Reshaping a nanobody against a RelE family toxin

The target is a type II toxin-antitoxin system RelE family toxin from Cyanophyceae: MTYTLQIPKTVQKQLQKISEPFHGQIIENLQQLKNDPRFGNAIKLKGSEGYRLRVGNYRILYDINDTEETITLRRIAHRREVYRSP

The starting nanobody, numbered sequentially along its chain, is: DVQLQASGGGSVQAGGSLRLSCVASQNNISDFFMGWYRQVPGSQRERVALILDETKMYAGSVEGRFTISRDNAKNSIYLQMNNLKPEDSAVYYCRAYYGRDYWGQGTQVTVSS

In silico complex, binder last:
């Protein structure tokens, strides 16, 4: 059973700016999220909605909808920039 | 393991069209992250297009001219390339990602003026 990824245009742009090998590492982790949206280093955020997954120096912010079996990406950013806005 | 077979390359005049195909050896590619890359000799492979579930993403240089698509029943992805330019000349590779990274053998695209 796998969840469907929804990637808004702003997040698509964020992802496409990331060079290899980090782009590939992020893709690998996104595939793992589809199989288990709460796997590995995923952390439920406190004080805001959603989850954060660490991939090297990058952070992936996302929401889970278990009813629709969807994962919606909110942001992919370098760790130094993710603090500015969830 | 998944094996990928790319085809559909060839020679075409500028402004022309080509359609690349990539067939996967295993069923059930609906959950794969798949895409097309290209490479000219002496350069690194460049991302051209990606398809993830319902999301399609393109390099800026090909946006509006190229369309990636997936046919899960045929275990295939495609790249429709319209309004081709000489700078689109390259070896094109398909890629699939599901737990590990799979690459097809390339298919040559040559665009002459």
């Amino acid at each position: 059973m796998t969840y469907t990824l929804q990637i808004p245009k702003t997040v698509q742009k964020q992802l496409q700016k990331i060079s290899e090998p980090f782009h590939g590492q992020i893709i690998e982790n996104l595939q793992q999220l589809k199989n288990d949206p709460r796997f590995g280093n995923a952390i439920k955020l406190k004080g805001s909605e959603g989850y954060r997954l660490r991939v090297g120096n990058y952070r992936i912010l996302y929401d889970i909808n278990d009813t629709e079996e969807t994962i919606t990406l909110r942001r992919i950013a370098h760790r130094r920039e993710v603090y500015r806005s969830p | 393991d998944v094996q990928l077979q790319a085809s559909g390359g060839g020679s075409v005049q500028a402004g022309g069209s080509l359609r690349l195909s990539c067939v996967a050896s295993q069923n059930n590619i609906s959950d794969f992250f798949m895409g097309w890359y290209r490479q000219v000799p002496g350069s690194q492979r460049e991302r051209v297009a990606l398809i993830l579930d319902e999301t399609k993403m393109y390099a800026g240089s090909v946006e509006g001219r190229f369309t990636i698509s997936r046919d899960n029943a045929k275990n295939s992805i495609y790249l429709q390339m319209n309004n081709l330019k000489p700078e689109d000349s390259a070896v094109y590779y398909c890629r699939a990602y599901y737990g590990r990274d799979y690459w097809g053998q390339g298919t040559q695209v040559t665009v002459s003026s």

All structures here, and every verdict on whether binding rises, falls or holds, come from computation rather than measurement.

Round 1 tests D53->K/G99->Q. Judged against the starting design, our first template, this variant's predicted hold on the target is far looser. In the template, D53 of CDR2 rests against target T4, hydrogen-bonds to the backbone of target L5 and forms a salt bridge with target K34, while G99 of CDR3 has no consistent partner. The variant cannot be placed reliably on the toxin. A lysine facing another lysine is a plausible cause, although the two replacements cannot be separated.

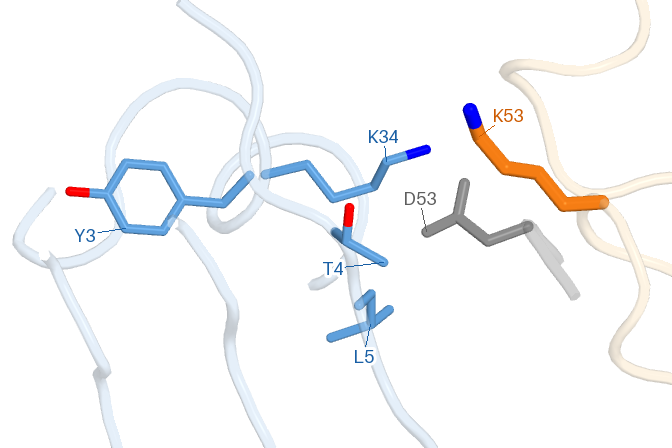
D53->K near target T4, L5 and K34, with the old side chain in gray, the new one in orange and target residues in blue. Throughout, dashed lines are the polar contacts of just the one model drawn; the text goes by what most predictions agree on, which may be fewer bonds.

Round 2 tries F33->L/D53->E, and the prediction, in short, is much worse. F33 in CDR1 ordinarily nestles among target L5, I27, L30, Q31 and K34. Leucine keeps its hydrophobic character, and glutamate keeps the charge at binder position 53, yet no dependable binding arrangement emerges. Even conservative replacements alter shape and reach, and either could be responsible.

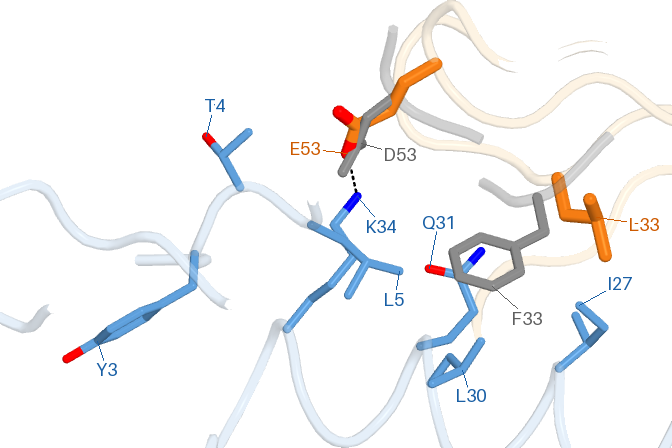
F33->L/D53->E with target T4, L5, I27, L30, Q31 and K34.

In round 3, M57->T is predicted to compromise affinity. This CDR2 methionine lies along Q12, L15 and Q16 of a target helix, whereas threonine reaches only Q12. The hydrogen bond from binder D31 to target T2 also disappears. The shorter side chain probably cannot span this surface.

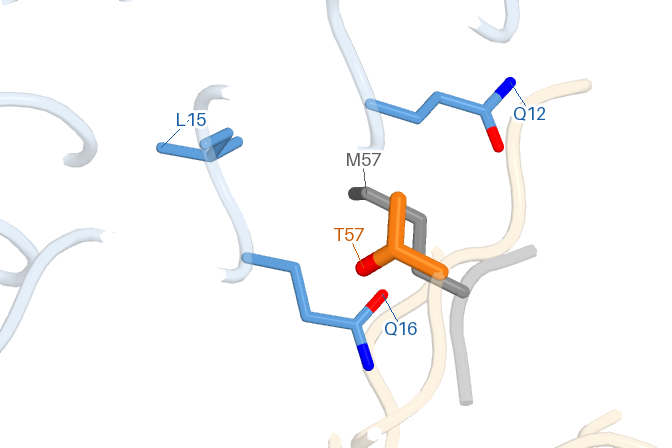
M57->T beside target Q12, L15 and Q16.

In round 4, the L50->I/T55->I form is expected to perform worse than the template. Both positions are in CDR2. Residue 50 only grazes target Q16 and H23 before and after, while I55 keeps the threonine's contacts with target I7 and Q12 and adds L5. Elsewhere, binder F33 gains target H23, but it and binder Y97 stop leaning on target Q31, and the bond to target T2 is lost. The local gain may come at the cost of the wider fit.

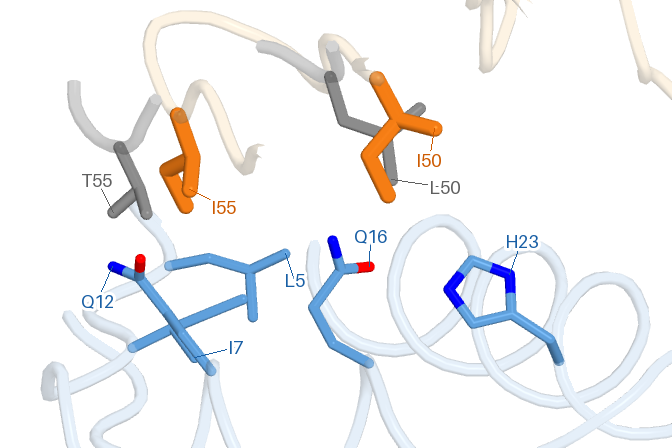
L50->I/T55->I with target L5, I7, Q12, Q16 and H23.

The Y98->F change of round 5 is predicted to be neutral for binding. Without its hydroxyl, this CDR3 residue gives up its contact with target Q31. Binder F32 now rests on that glutamine, and the backbone hydrogen bond to it passes from binder D31 to F33. Binder Y97 loses target E28 and Q31, while F33 gains target I7. These exchanges seem to cancel, and the template is unchanged.

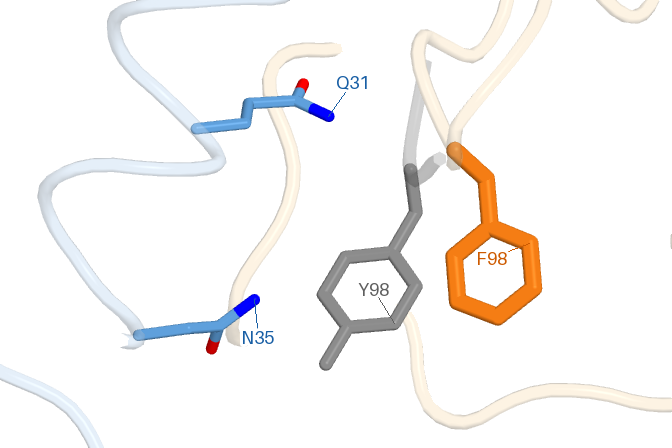
Y98->F near target Q31 and N35.

The takeaway for D53->W, in round 6, is that predicted binding deteriorates. Tryptophan lies against target L5, L30, Q31 and K34 and hydrogen-bonds to Q31, but it forfeits the aspartate's salt bridge and its bond to the L5 backbone. The nanobody shifts, creating a salt bridge between its E63 and target K9 while its D31 loses hydrogen bonds to target T2 and Q31. Together with rounds 1 and 2, this suggests that the site suits a short acidic side chain.

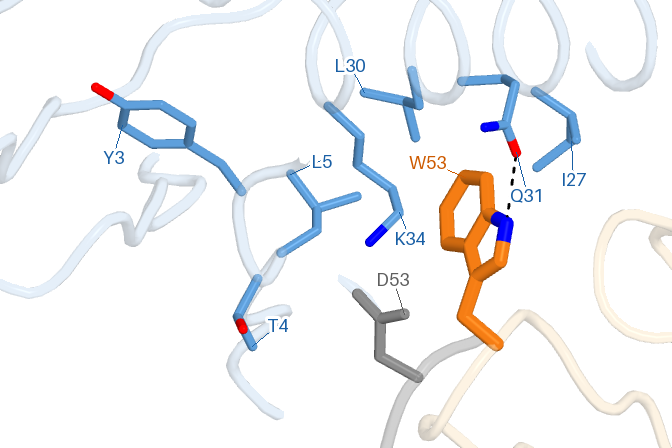
D53->W among target T4, L5, L30, Q31 and K34.

Round 7 brings M57->Q, whose modelled grip on the target is looser than the template's. Glutamine touches target Q12 and hydrogen-bonds to its backbone, but lets go of L15 and Q16. Binder Y97 also parts from target Q31. Since glutamine is about as long as methionine, length alone seems insufficient. Both replacements tried here are more polar and lose the same contacts, which points to a need for a long, nonpolar chain.

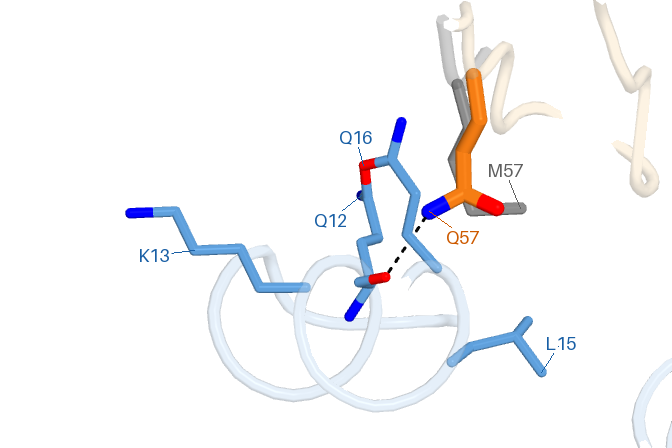
M57->Q alongside target Q12, K13, L15 and Q16.

The computed verdict on round 8, F33->S/T55->L, is far worse. Serine removes the ring that sat against target L5, I27 and L30, and leucine adds bulk beside target I7 and Q12. The variant finds no convincing position on the toxin. Leaving that hydrophobic patch uncovered is a likely cause, though the leucine may contribute.

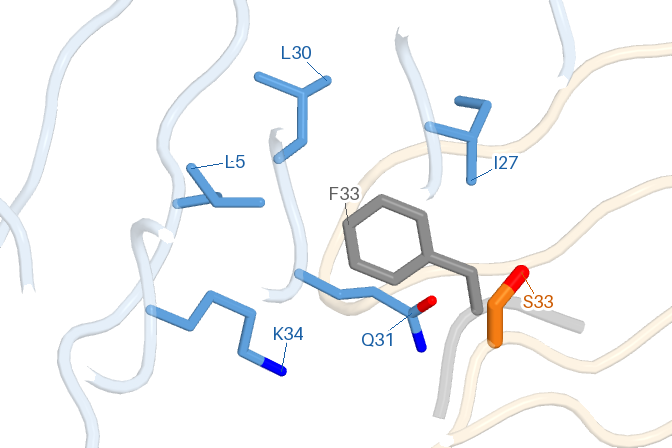
F33->S with target L5, I27, L30, Q31 and K34.

In round 9, F32->I/Y98->V boosts predicted affinity. Residue 32 in CDR1 merely brushes target Q31 in either form, and V98 drops the tyrosine's contact with it. The gains lie elsewhere in the binder: the F33 backbone hydrogen-bonds to target Q31, Y37 hydrogen-bonds to target E20, and Y97 settles against target G24, though it leaves Q31 and D31 loses its bond to target T2. Trimming the rings may let neighboring residues seat better, but neither replacement can take the credit alone. This variant becomes the template.

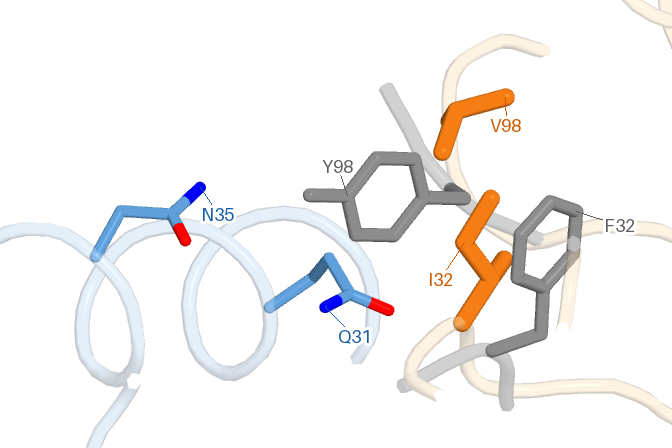
F32->I/Y98->V near target Q31 and N35.

Round 10's I32->Y/F33->Y form is expected to perform far worse than this new template. Residue 32 remains peripheral, but Y33 retains only target I27 from the phenylalanine's broad footprint and loses the backbone bond to Q31. Binder L52 and M57 also come away from target I7 and Q16, respectively. A hydroxyl may be hard to accommodate in the hydrophobic patch, although the restored bulk at position 32 could matter too.

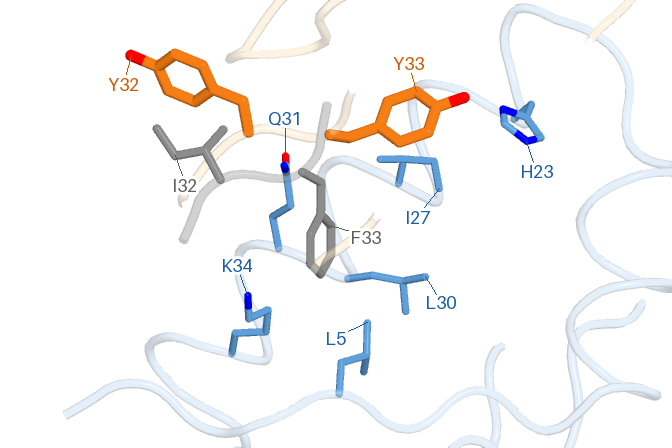
I32->Y/F33->Y with target L5, H23, I27, L30, Q31 and K34.

In round 11, the G99->V change is computed to make little difference to binding. In the current template, this CDR3 glycine hydrogen-bonds through its backbone to target E28. Valine makes only glancing contact there, while binder D31 recovers its bond to target T2. The trade appears about even, so G99 stays.

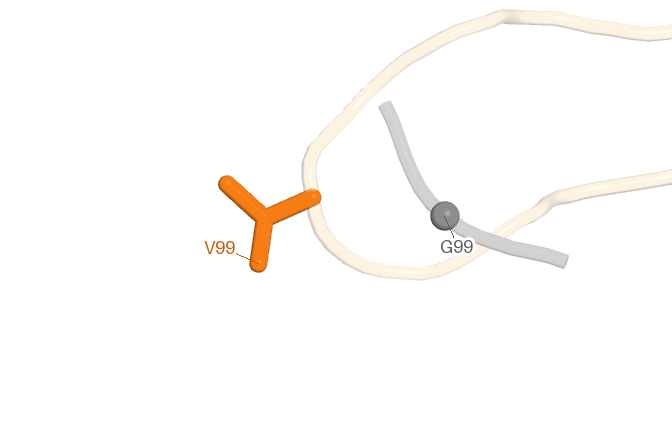
G99->V with the old binder laid onto the new pose and no target residue close enough to be drawn.

For F33->W/Y97->K in round 12, the message is that modelled binding deteriorates sharply. W33 keeps target I27 and Q31 and reaches I7 and L15, but abandons L5, L30, K34 and the backbone bond to Q31. In CDR3, K97 gives up the tyrosine's contact with target I27, gaining a salt bridge to E28 and a backbone bond to Q31. Binder L52 loses target I7 and I27. The new polar links apparently cannot offset the disturbed hydrophobic fit.

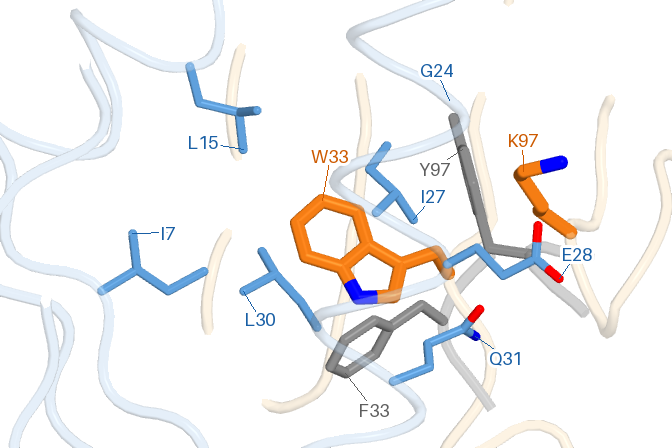
F33->W/Y97->K among target I7, L15, G24, I27, E28, L30 and Q31.

Round 13 tests Y97->F, and the variant's predicted hold is firmer than the template's. Tyrosine sat on target G24 and I27, while phenylalanine sits on I27 and E28. The gain comes despite the loss of binder Y37's hydrogen bond to target E20. As the only replacement, it earns the credit, perhaps because a ring without a polar tip lies more comfortably on this helix. F97 joins the template.

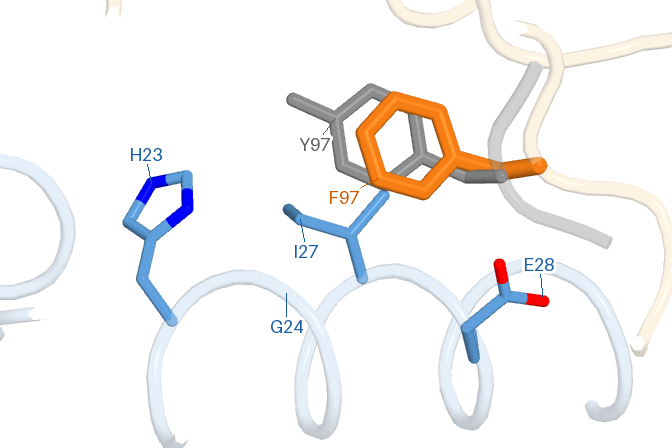
Y97->F against target H23, G24, I27 and E28.

Summed up briefly, round 14's D31->Y/F33->W is predicted to be much worse. In CDR1, Y31 loses the aspartate's contact with target T2 and its backbone bond to Q31. W33 preserves the phenylalanine's contacts this time, but binder D53 detaches from target T4 and the L5 backbone, and binder L52 from target I7. The added bulk may push CDR2 off this edge of the toxin. Both variants containing W33 fare badly, though neither tests it alone.

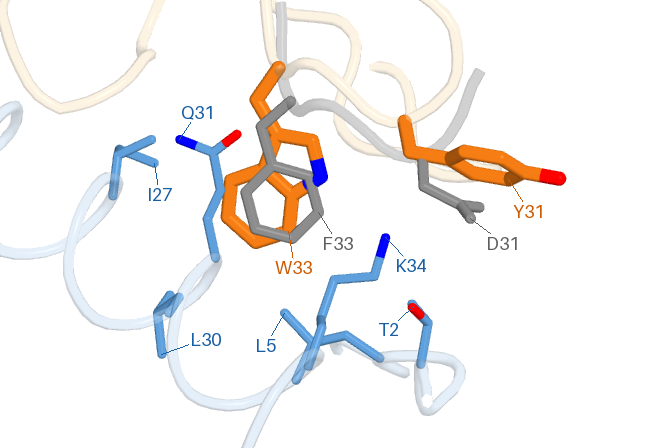
D31->Y/F33->W with target T2, L5, I27, L30, Q31 and K34.

In round 15, F33->I/R100->G is expected to raise affinity. I33 no longer reaches target L5 but keeps I27, L30, Q31, K34 and the backbone bond to Q31. In CDR3, R100 hardly met target E28, whereas G100 hydrogen-bonds to it through the backbone. Binder L50 takes over from L52 against target I27, and binder D31 regains its bond to target T2, while binder R47 loses its bond to the target's Q16 backbone. Position 33 evidently need not be aromatic, and glycine may help the loop approach, but their contributions are not isolated. Both enter the template.

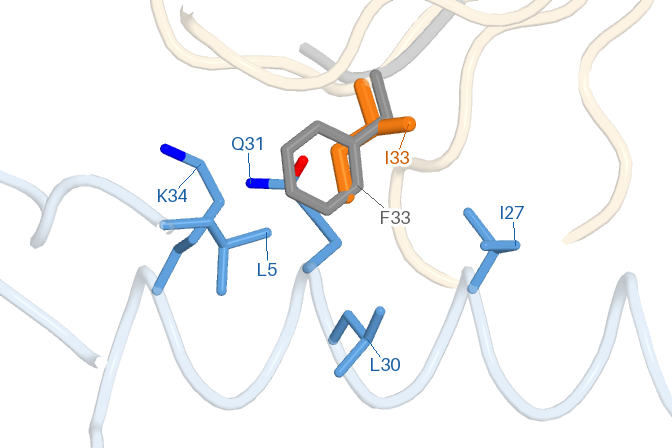
F33->I with target L5, I27, L30, Q31 and K34.

In round 16, the D31->N/D101->S form is predicted to perform on a par with the template. N31 still touches target T2 and keeps its backbone bond to Q31, but loses the hydrogen bond to T2. In CDR3, S101 turns a like-charge encounter with target E28 into a hydrogen bond, and binder R95 forms a salt bridge with that glutamate. The contacts do not clearly explain why this brings no gain, and the template stays.

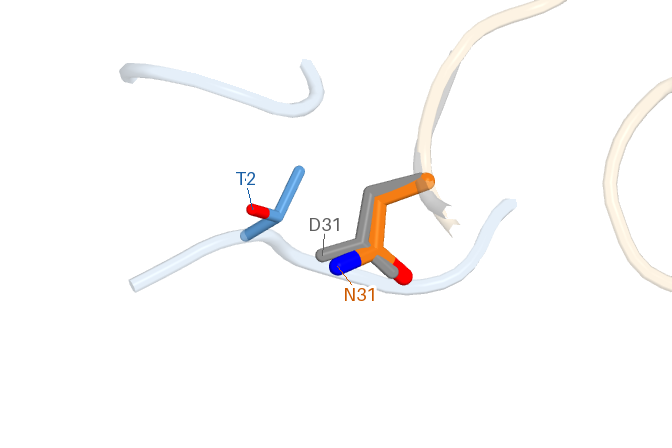
D31->N beside target T2.

The best design overall is the round 15 variant, which carries F32->I/F33->I/Y97->F/Y98->V/R100->G. It has a confidently modelled interface and is predicted to bind far better than the starting nanobody.

Its sequence is: DVQLQASGGGSVQAGGSLRLSCVASQNNISDIIMGWYRQVPGSQRERVALILDETKMYAGSVEGRFTISRDNAKNSIYLQMNNLKPEDSAVYYCRAFVGGDYWGQGTQVTVSS

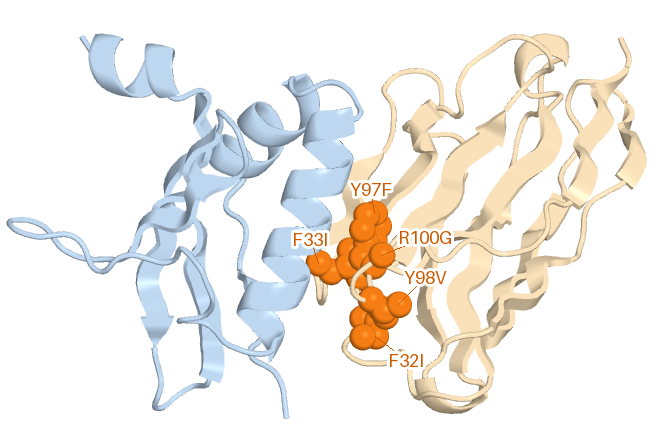
The whole final complex, with the target in pale blue, the binder in pale orange and side chains that differ from the start as orange spheres.

For this target, the predictions favor a binder that covers the helix bearing I27 and L30 with well-fitted nonpolar side chains: isoleucine or phenylalanine at binder position 33 and phenylalanine at 97, supported by L50. They favor a short acid at 53 to engage target K34 and the L5 backbone, and a long, nonpolar methionine at 57 along target Q12, L15 and Q16. In the best model, binder L52 and T55 cover target I7, D31 bonds to target T2, and framework R47, never varied, pairs with target E20. Smaller residues at binder positions 32, 98 and 100 accompany predicted gains, though only in combinations, and the backbones of I33 and G100 bond to target Q31 and E28.

The predictions argue against replacing D53 or putting a polar residue at 57. Serine, tyrosine and tryptophan at 33 also look risky, as does leucine, though each was tested only alongside another replacement. A new hydrogen bond or salt bridge is a poor bargain in these models when it costs the existing hydrophobic fit.